Side-chain replacements in a minibinder against a Bifidobacterium XRE family regulator

The target is an XRE family transcriptional regulator from Bifidobacterium, possibly one domain of it, and the binder is an 80-residue helical miniprotein.

Target: MSGALSETRSKADFRMLRETLGLSQAWVAQHAGVSVPTIKNWEDPKYFYPPKREAWDLVEGLWRDADRQASTMVDIAVEAARMARERGVGSAPIMLTYWRSAGDYARRFGSDGNDGGAWRIANAASRMAADRLRALGLPVTVMYAETEA

Starting design: SESSEEEIYYFYQEFIQELAEILNSDDDPDEIEKRLEQLKKNVTQSYKQISENSDNPEELKEYFEVAMDVIDRILERIKR

The predicted pose of the binder on its target:
């Protein structure tokens, strides 16, 4: 165990980050260029080898993308809510899209590059934004993009 | 009414997420401005389609103007 907490990223940190993003171990294995058993060992405290730097860079980069998107959505929603109050209308509904599949995402945006990762990152951003809005006392609902089929 | 809330949901859902995606893109300021102007057109079209059948078009109009005001403030900041 290191003597400086800020220096150490644990196996639990890696698993937590991957799960926060909604990414499967298989998806991370494919995009980090390793096997699924390697990801499982990286996350298992009984195995010696920690996650590789490249895998950290991958998931941390995706987390920063999700965080930036979520923060921007929260800022927009807070500003819209404030302007609605100034106009004397009730609280504006804050509704965020939540994707059920890579297929649904691809129908909207033309593709879900990297074998379906984009819809998961979009959902992570929506979860982060929804939690932050609820903490601010703003009512928020997530909604599926398509309900017809 | 619940119909009015669902109508607001449809164009606000697209507005918030798409605006966030534009602002977080790697595009240069001229392209971001172009995409913001297109977003205004898309939101306006959605509003017109929804308002034709709305039970409460006056409330819907106020939320539409909020969306336009938010986008316009961002456009003002980009131009300065």
């Amino acid at each position: 165990m290191s003597g400086a907490l800020s220096e150490t990223r644990s196996k639990a940190d890696f698993r937590m980050l991957r799960e926060t993003l909604g990414l499967s171990q298989a998806w991370v294995a494919q995009h980090a260029g390793v096997s699924v058993p390697t990801i499982k060992n990286w996350e298992d405290p009984k195995y010696f080898y920690p996650p590789k730097r490249e895998a950290w860079d991958l998931v941390e980069g995706l987390w920063r993308d999700a965080d930036r998107q979520a923060s921007t959505m929260v800022d927009i929603a807070v500003e819209a809510a404030r302007m609605a109050r100034e106009r004397g209308v009730g609280s504006a509904p804050i509704m965020l899209t939540y994707w059920r599949s890579a297929g649904d995402y691809a129908r909207r945006f033309g593709s879900d590059g990297n074998d379906g990762g984009a819809w998961r990152i979009a959902n992570a951003a929506s979860r982060m934004a929804a939690d932050r809005l609820r903490a601010l006392g703003l009512p928020v609902t997530v909604m599926y993009a398509e309900t017809e089929a | 009414s619940e119909s009015s809330e669902e109508e607001i949901y449809y164009f606000y859902q697209e507005f918030i997420q798409e605006l966030a995606e534009i602002l977080n893109s790697d595009d240069d300021p001229d392209e971001i401005e172009k995409r913001l102007e297109q977003l205004k057109k898309n939101v306006t079209q959605s509003y017109k389609q929804i308002s034709e059948n709305s039970d409460n078009p006056e409330e819907l109009k106020e939320y539409f103007e909020v969306a336009m005001d938010v986008i316009d403030r961002i456009l003002e900041r980009i131009k300065r």

The structures and the effects on binding are all computed estimates, and none has been tested by experiment.

The binder starts with two helices against the target. On helix 1, Y9 rests on target strand residues M95 and M143, Q13 and Q17 hydrogen-bond to target T97, and the stretch from F15 to N24 follows a target helix between R68 and A77. On helix 3, V66 and V70 cover target A80 and M83, while E62, E65 and D69 form salt bridges with target R87. Each mutant is made from, and compared with, the best design so far.

Mutant A20F+E21R is predicted to lose a great deal of affinity. The small A20 lies against target T72 and M73, and E21 only grazes target Q69 and F109. The mutant has no reliable pose. A phenyl ring may crowd the helix contact, or the arginine may be repelled by target R108.

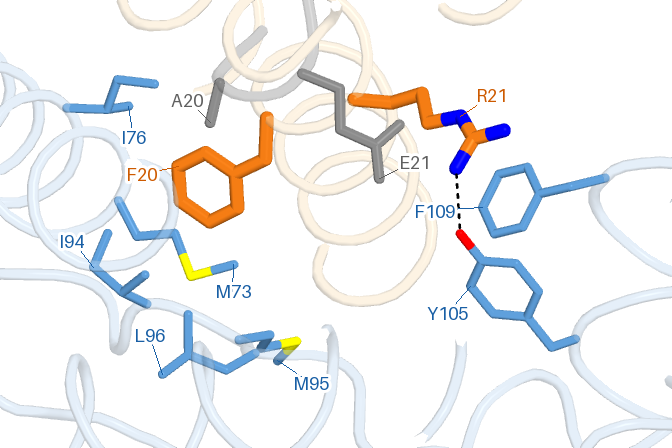
A20F+E21R near target M73, I76 and F109, with old side chains in gray, new ones in orange and target residues in blue. Here and below, any dashes link polar atoms that lie close in one sampled model; the text counts only contacts that most of the models share.

Y9V+V66Y is expected to weaken the complex severely. Y9 covers target M95 and M143 and hydrogen-bonds to the Y144 backbone, while V66 fits against target A80, M83 and A84. The mutant cannot be placed with confidence. Valine probably reaches too little of the strands, and tyrosine may be too large to sit over the alanines.

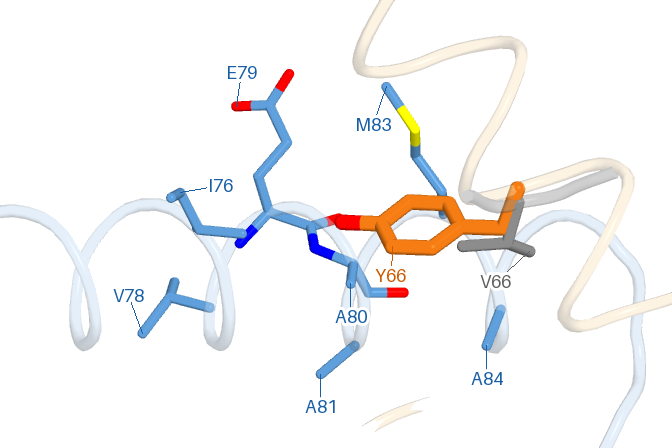
V66Y laid onto the earlier design's pose, beside target A80, M83 and A84.

What I16M+D69N does, by prediction, is sharply reduce binding. I16 nestles among target M73, I76 and A77, and D69 touches target M83 and pairs with R87. Again no dependable pose emerges. Trading a branched side chain for a flexible one could matter, as could removing the charge.

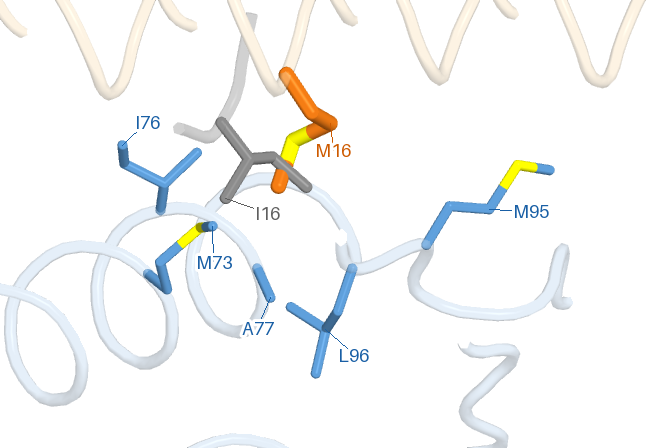
I16M among target M73, I76, A77 and L96.

In the model, E62D+R73N neither helps nor hurts binding appreciably. The shorter D62 keeps its contact with target V89 but loses the salt bridge to R87. N73 still touches target M83, giving up both the bridge to E79 and an unfavorable approach to R82. These bridges may be worth little, or the relieved repulsion may offset their loss. The starting design stays.

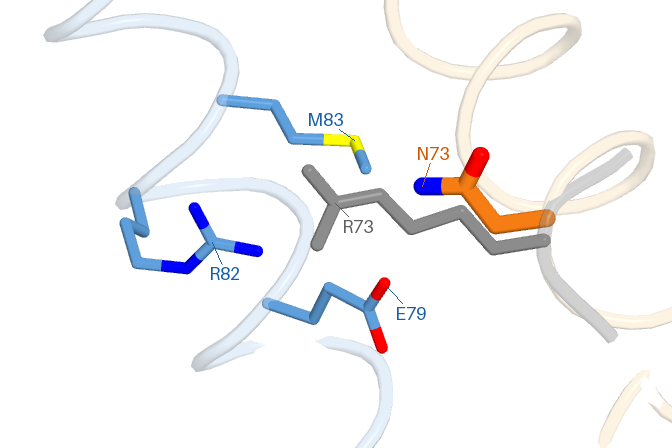
R73N beside target E79, R82 and M83.

The predicted outcome for E65F+V66I is a large gain. F65 lies against target R87 in place of a salt bridge, and I66 keeps the valine's contacts while also reaching target R87 and V89. Extra nonpolar contact plausibly helps, though the two replacements cannot be separated. Helix 1 adjusts too: Y10 and Q13 engage target M143 and Y12 meets P93, while I16 and Q17 leave target M73 and A20 leaves T72. This becomes the best design so far, and both replacements carry forward.

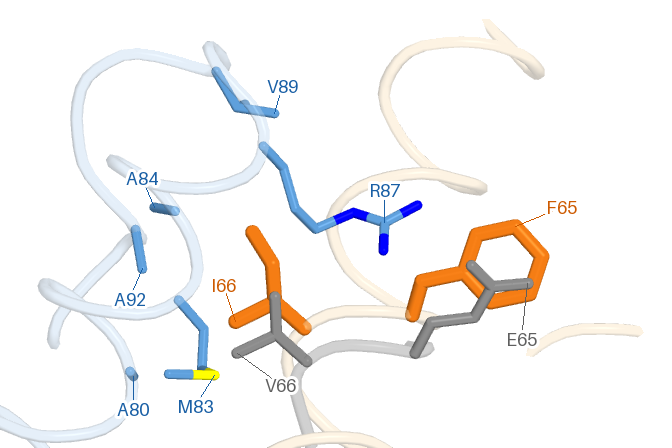
E65F+V66I against target A80, M83, A84, R87 and V89.

Mutant Y10N+V70F shows a large loss in predicted affinity. Y10 leans on target M143 and E146, and V70 on target E79 and A80. No convincing pose remains. Asparagine offers much less surface than the ring, and phenylalanine may not fit where the helices approach closely.

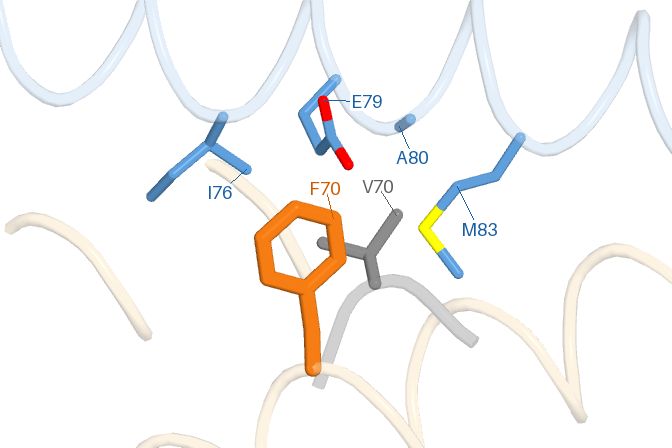
V70F facing target I76, E79, A80 and M83.

D26S+F65L is expected to weaken the complex greatly. Loop residue D26 only brushes target R68, and serine makes no lasting contact. L65 scarcely reaches target R87, suggesting that a flat ring suits the arginine better. Helix 1 slips back toward its starting contacts, regaining target M73 and T72 as Y10, Y12 and Q13 lose contacts with target M143 and P93.

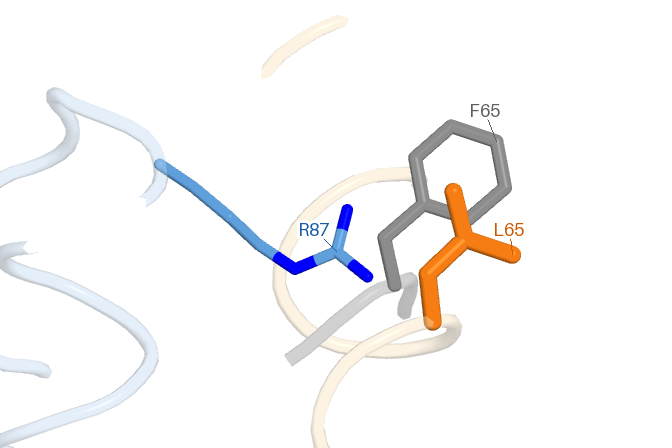
F65L next to target R87.

L19F+V70E is predicted to cut binding sharply. F19 touches target I76, as leucine does. E70 lies on target A80 and M83, which places a charge on a nonpolar patch close to the acidic target E79, a likely penalty. Y9 and Y10 also lose target M143, and Y12 loses P93.

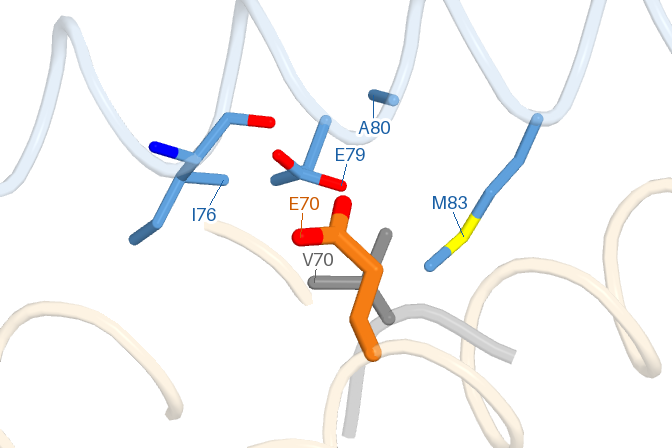
V70E beside target I76, E79, A80 and M83.

When modeled, Y10M+L19A hurts binding. M10 does not keep the tyrosine's hold on target M143 and E146, and A19 is almost out of reach of target I76. F15 moves onto I76, perhaps compensating in part, but Q13 loses its backbone hydrogen bonds to target M143 and Y144.

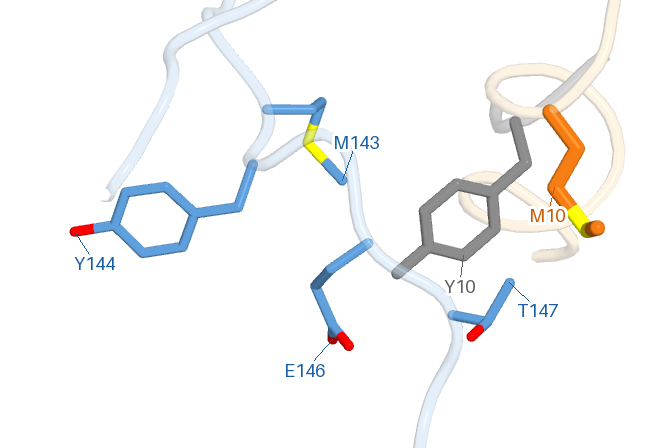
Y10M near target M143, Y144 and E146.

For Y12H+E21I, the computed outcome is a heavy loss. Y12 rests on target P93, whereas the smaller, more polar histidine finds no stable partner. In the best design so far, E21 touches target F109 and forms a salt bridge with R108. Isoleucine keeps only the F109 contact, so either the lost ring contact or the lost charge could be responsible.

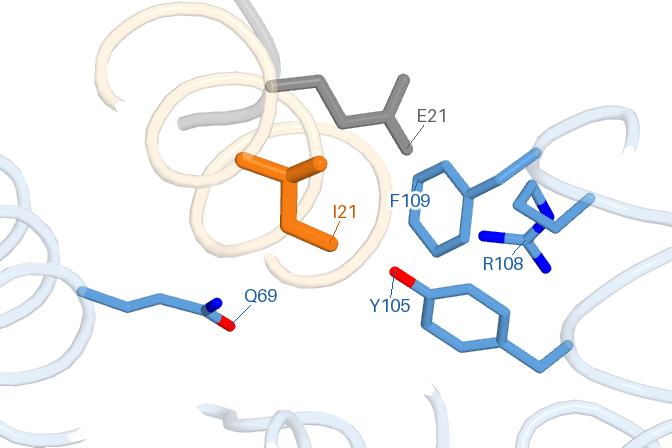
E21I near target Q69, Y105, R108 and F109.

Mutant N24L+Y47F gains predicted affinity. L24 gives up the asparagine's hydrogen bond to target T72, keeps the backbone bond to R68, and lies against R68 as well as Q69 and T72. The carbon-rich parts of these polar side chains can offer leucine a useful surface. Position 47, on helix 2, has no persistent target contact as either residue, though an effect through the binder's fold remains possible. Both replacements carry forward in the new best design so far.

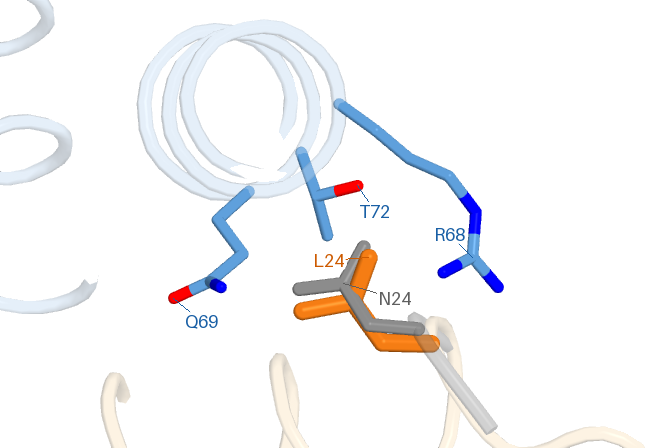
N24L against target R68, Q69 and T72.

A20K+L24I is expected to leave the complex essentially unchanged. A20 now only skims the target helix, whereas K20 hydrogen-bonds to target Q69 and touches M73. I24 keeps target Q69, T72 and the backbone bond to R68, but no longer packs against R68. The gain and loss may cancel, and the mutant is not kept.

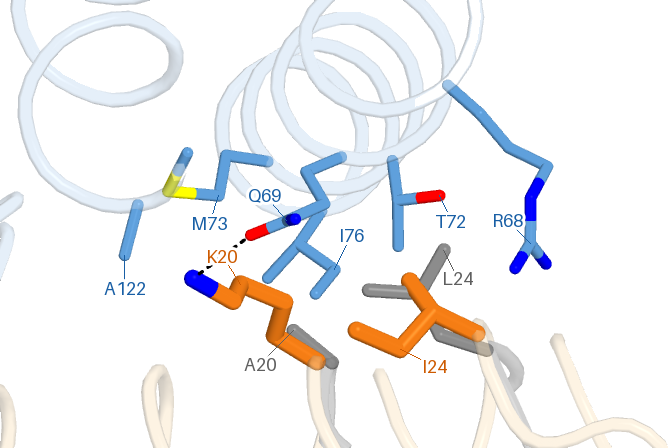
A20K+L24I along target R68, Q69, T72 and M73.

The modeled effect of E21F+Y63R is a steep drop in binding. F21 keeps target F109 but cannot pair with R108, which E18 takes up instead. R63 retains target V89 and hydrogen-bonds to the G90 backbone, but loses the tyrosine's contact with P93. Y9, Y10 and Y12 also lose contacts with target M143 and P93, so the new polar bonds seem a poor exchange.

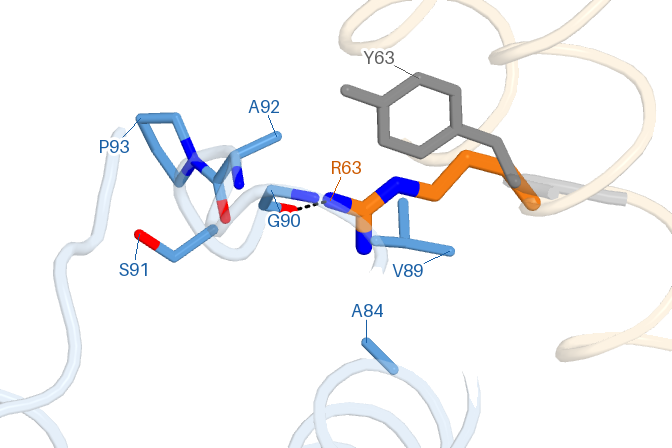
Y63R beside target V89, G90, A92 and P93.

By calculation, L24R+E62W hurts binding badly. L24 covers target R68, Q69 and T72, and E62 pairs with target R87 and touches V89. The mutant has no trustworthy pose. R24 would bring like charge toward target R68, and tryptophan may crowd the V89 loop. The missing salt bridge is a weaker explanation, since the mutant with D62 also lacks it.

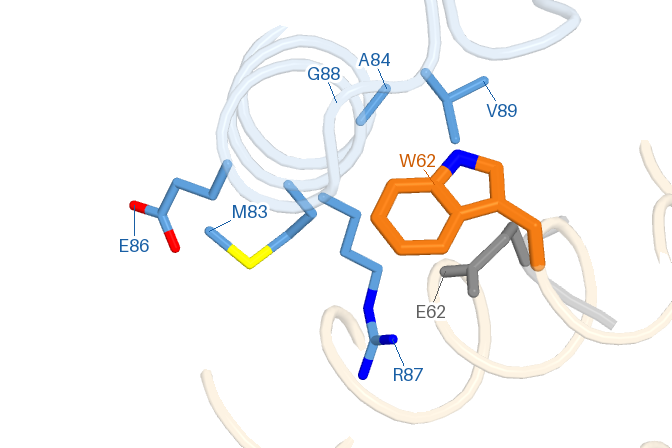
E62W laid onto the earlier design's pose, near target R87, G88 and V89.

The predicted result for Y9F+Y63I is a loss. F9 keeps target M95 and M143 but no longer touches P93. I63 loses the tyrosine's contacts with target V89 and P93, and I66 lets go of V89 too. Position 63 appears to need a ring's reach across this loop, though the missing hydroxyl at 9 may contribute.

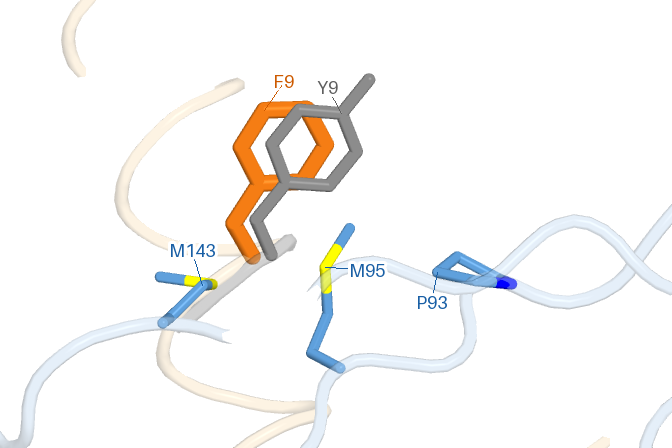
Y9F against target P93, M95 and M143.

Mutant L19V+L23E suffers a large predicted loss in affinity. Both leucines rest on target I76, and L23 also covers T72. The mutant yields no credible pose. Shortening one side chain and charging the other probably breaks up this small hydrophobic patch.

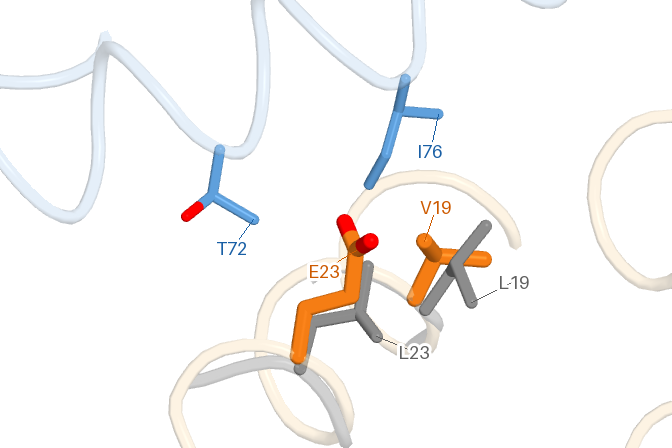
L19V+L23E laid onto the earlier design's pose, facing target T72 and I76.

Q13N+E14K is expected to weaken the complex. Q13 hydrogen-bonds to target T97 and the backbone of M143 and Y144, while the shorter N13 bonds to the backbone of target P93 and M95 instead. K14 loses the salt bridge to target R108 and gains no regular partner. Y9 and Y10 leave target M143, and Y12 shifts from P93 to A80, A92 and I94, suggesting a less favorable seating of helix 1.

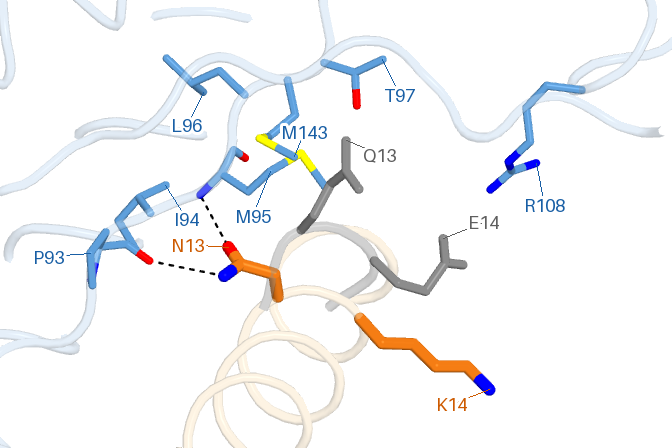
Q13N+E14K near target P93, M95, T97, R108 and M143.

The best design overall is N24L+Y47F+E65F+V66I. It is predicted to bind far better than the starting design, and its interface is modeled with confidence.

Final design: SESSEEEIYYFYQEFIQELAEILLSDDDPDEIEKRLEQLKKNVTQSFKQISENSDNPEELKEYFFIAMDVIDRILERIKR

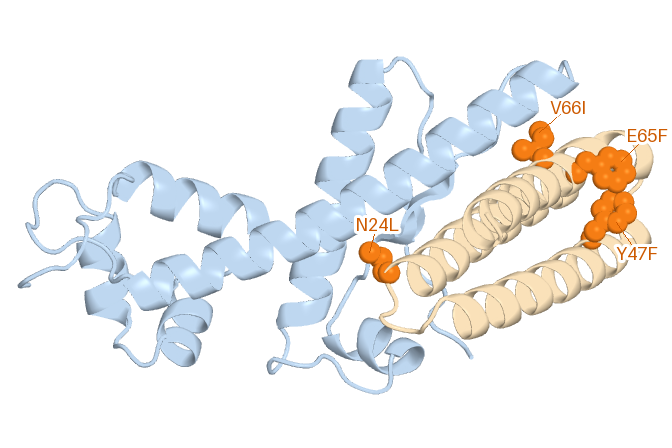
The final complex, with the target in pale blue, the binder in pale orange and the side chains that differ from the start as orange spheres.

Because every mutant changes two positions, the preferences at single positions are inferences. On helix 1, the predictions favor tyrosines at 9, 10 and 12 over target P93, M95 and M143, and a glutamine at 13 long enough to link target T97 with the backbone of M143 and Y144. They favor acids at 14 and 21 facing target R108, isoleucine at 16 by target I94, and leucines at 19 and 23 over target I76. Position 24 appears to suit leucine, or isoleucine when paired with K20.

On helix 3, they favor tyrosine at 63 across target V89 and P93, phenylalanine at 65 against target R87, and compact nonpolar residues over target A80, with isoleucine at 66 and valine at 70. D69 is best kept beside target R87, while the salt bridges from 62 and 73 look dispensable when removed together. The predictions argue against bulky rings at 20, 62, 66 and 70, acids at 23 and 70, and positive charges at 14, 21 and 24, which face target arginines.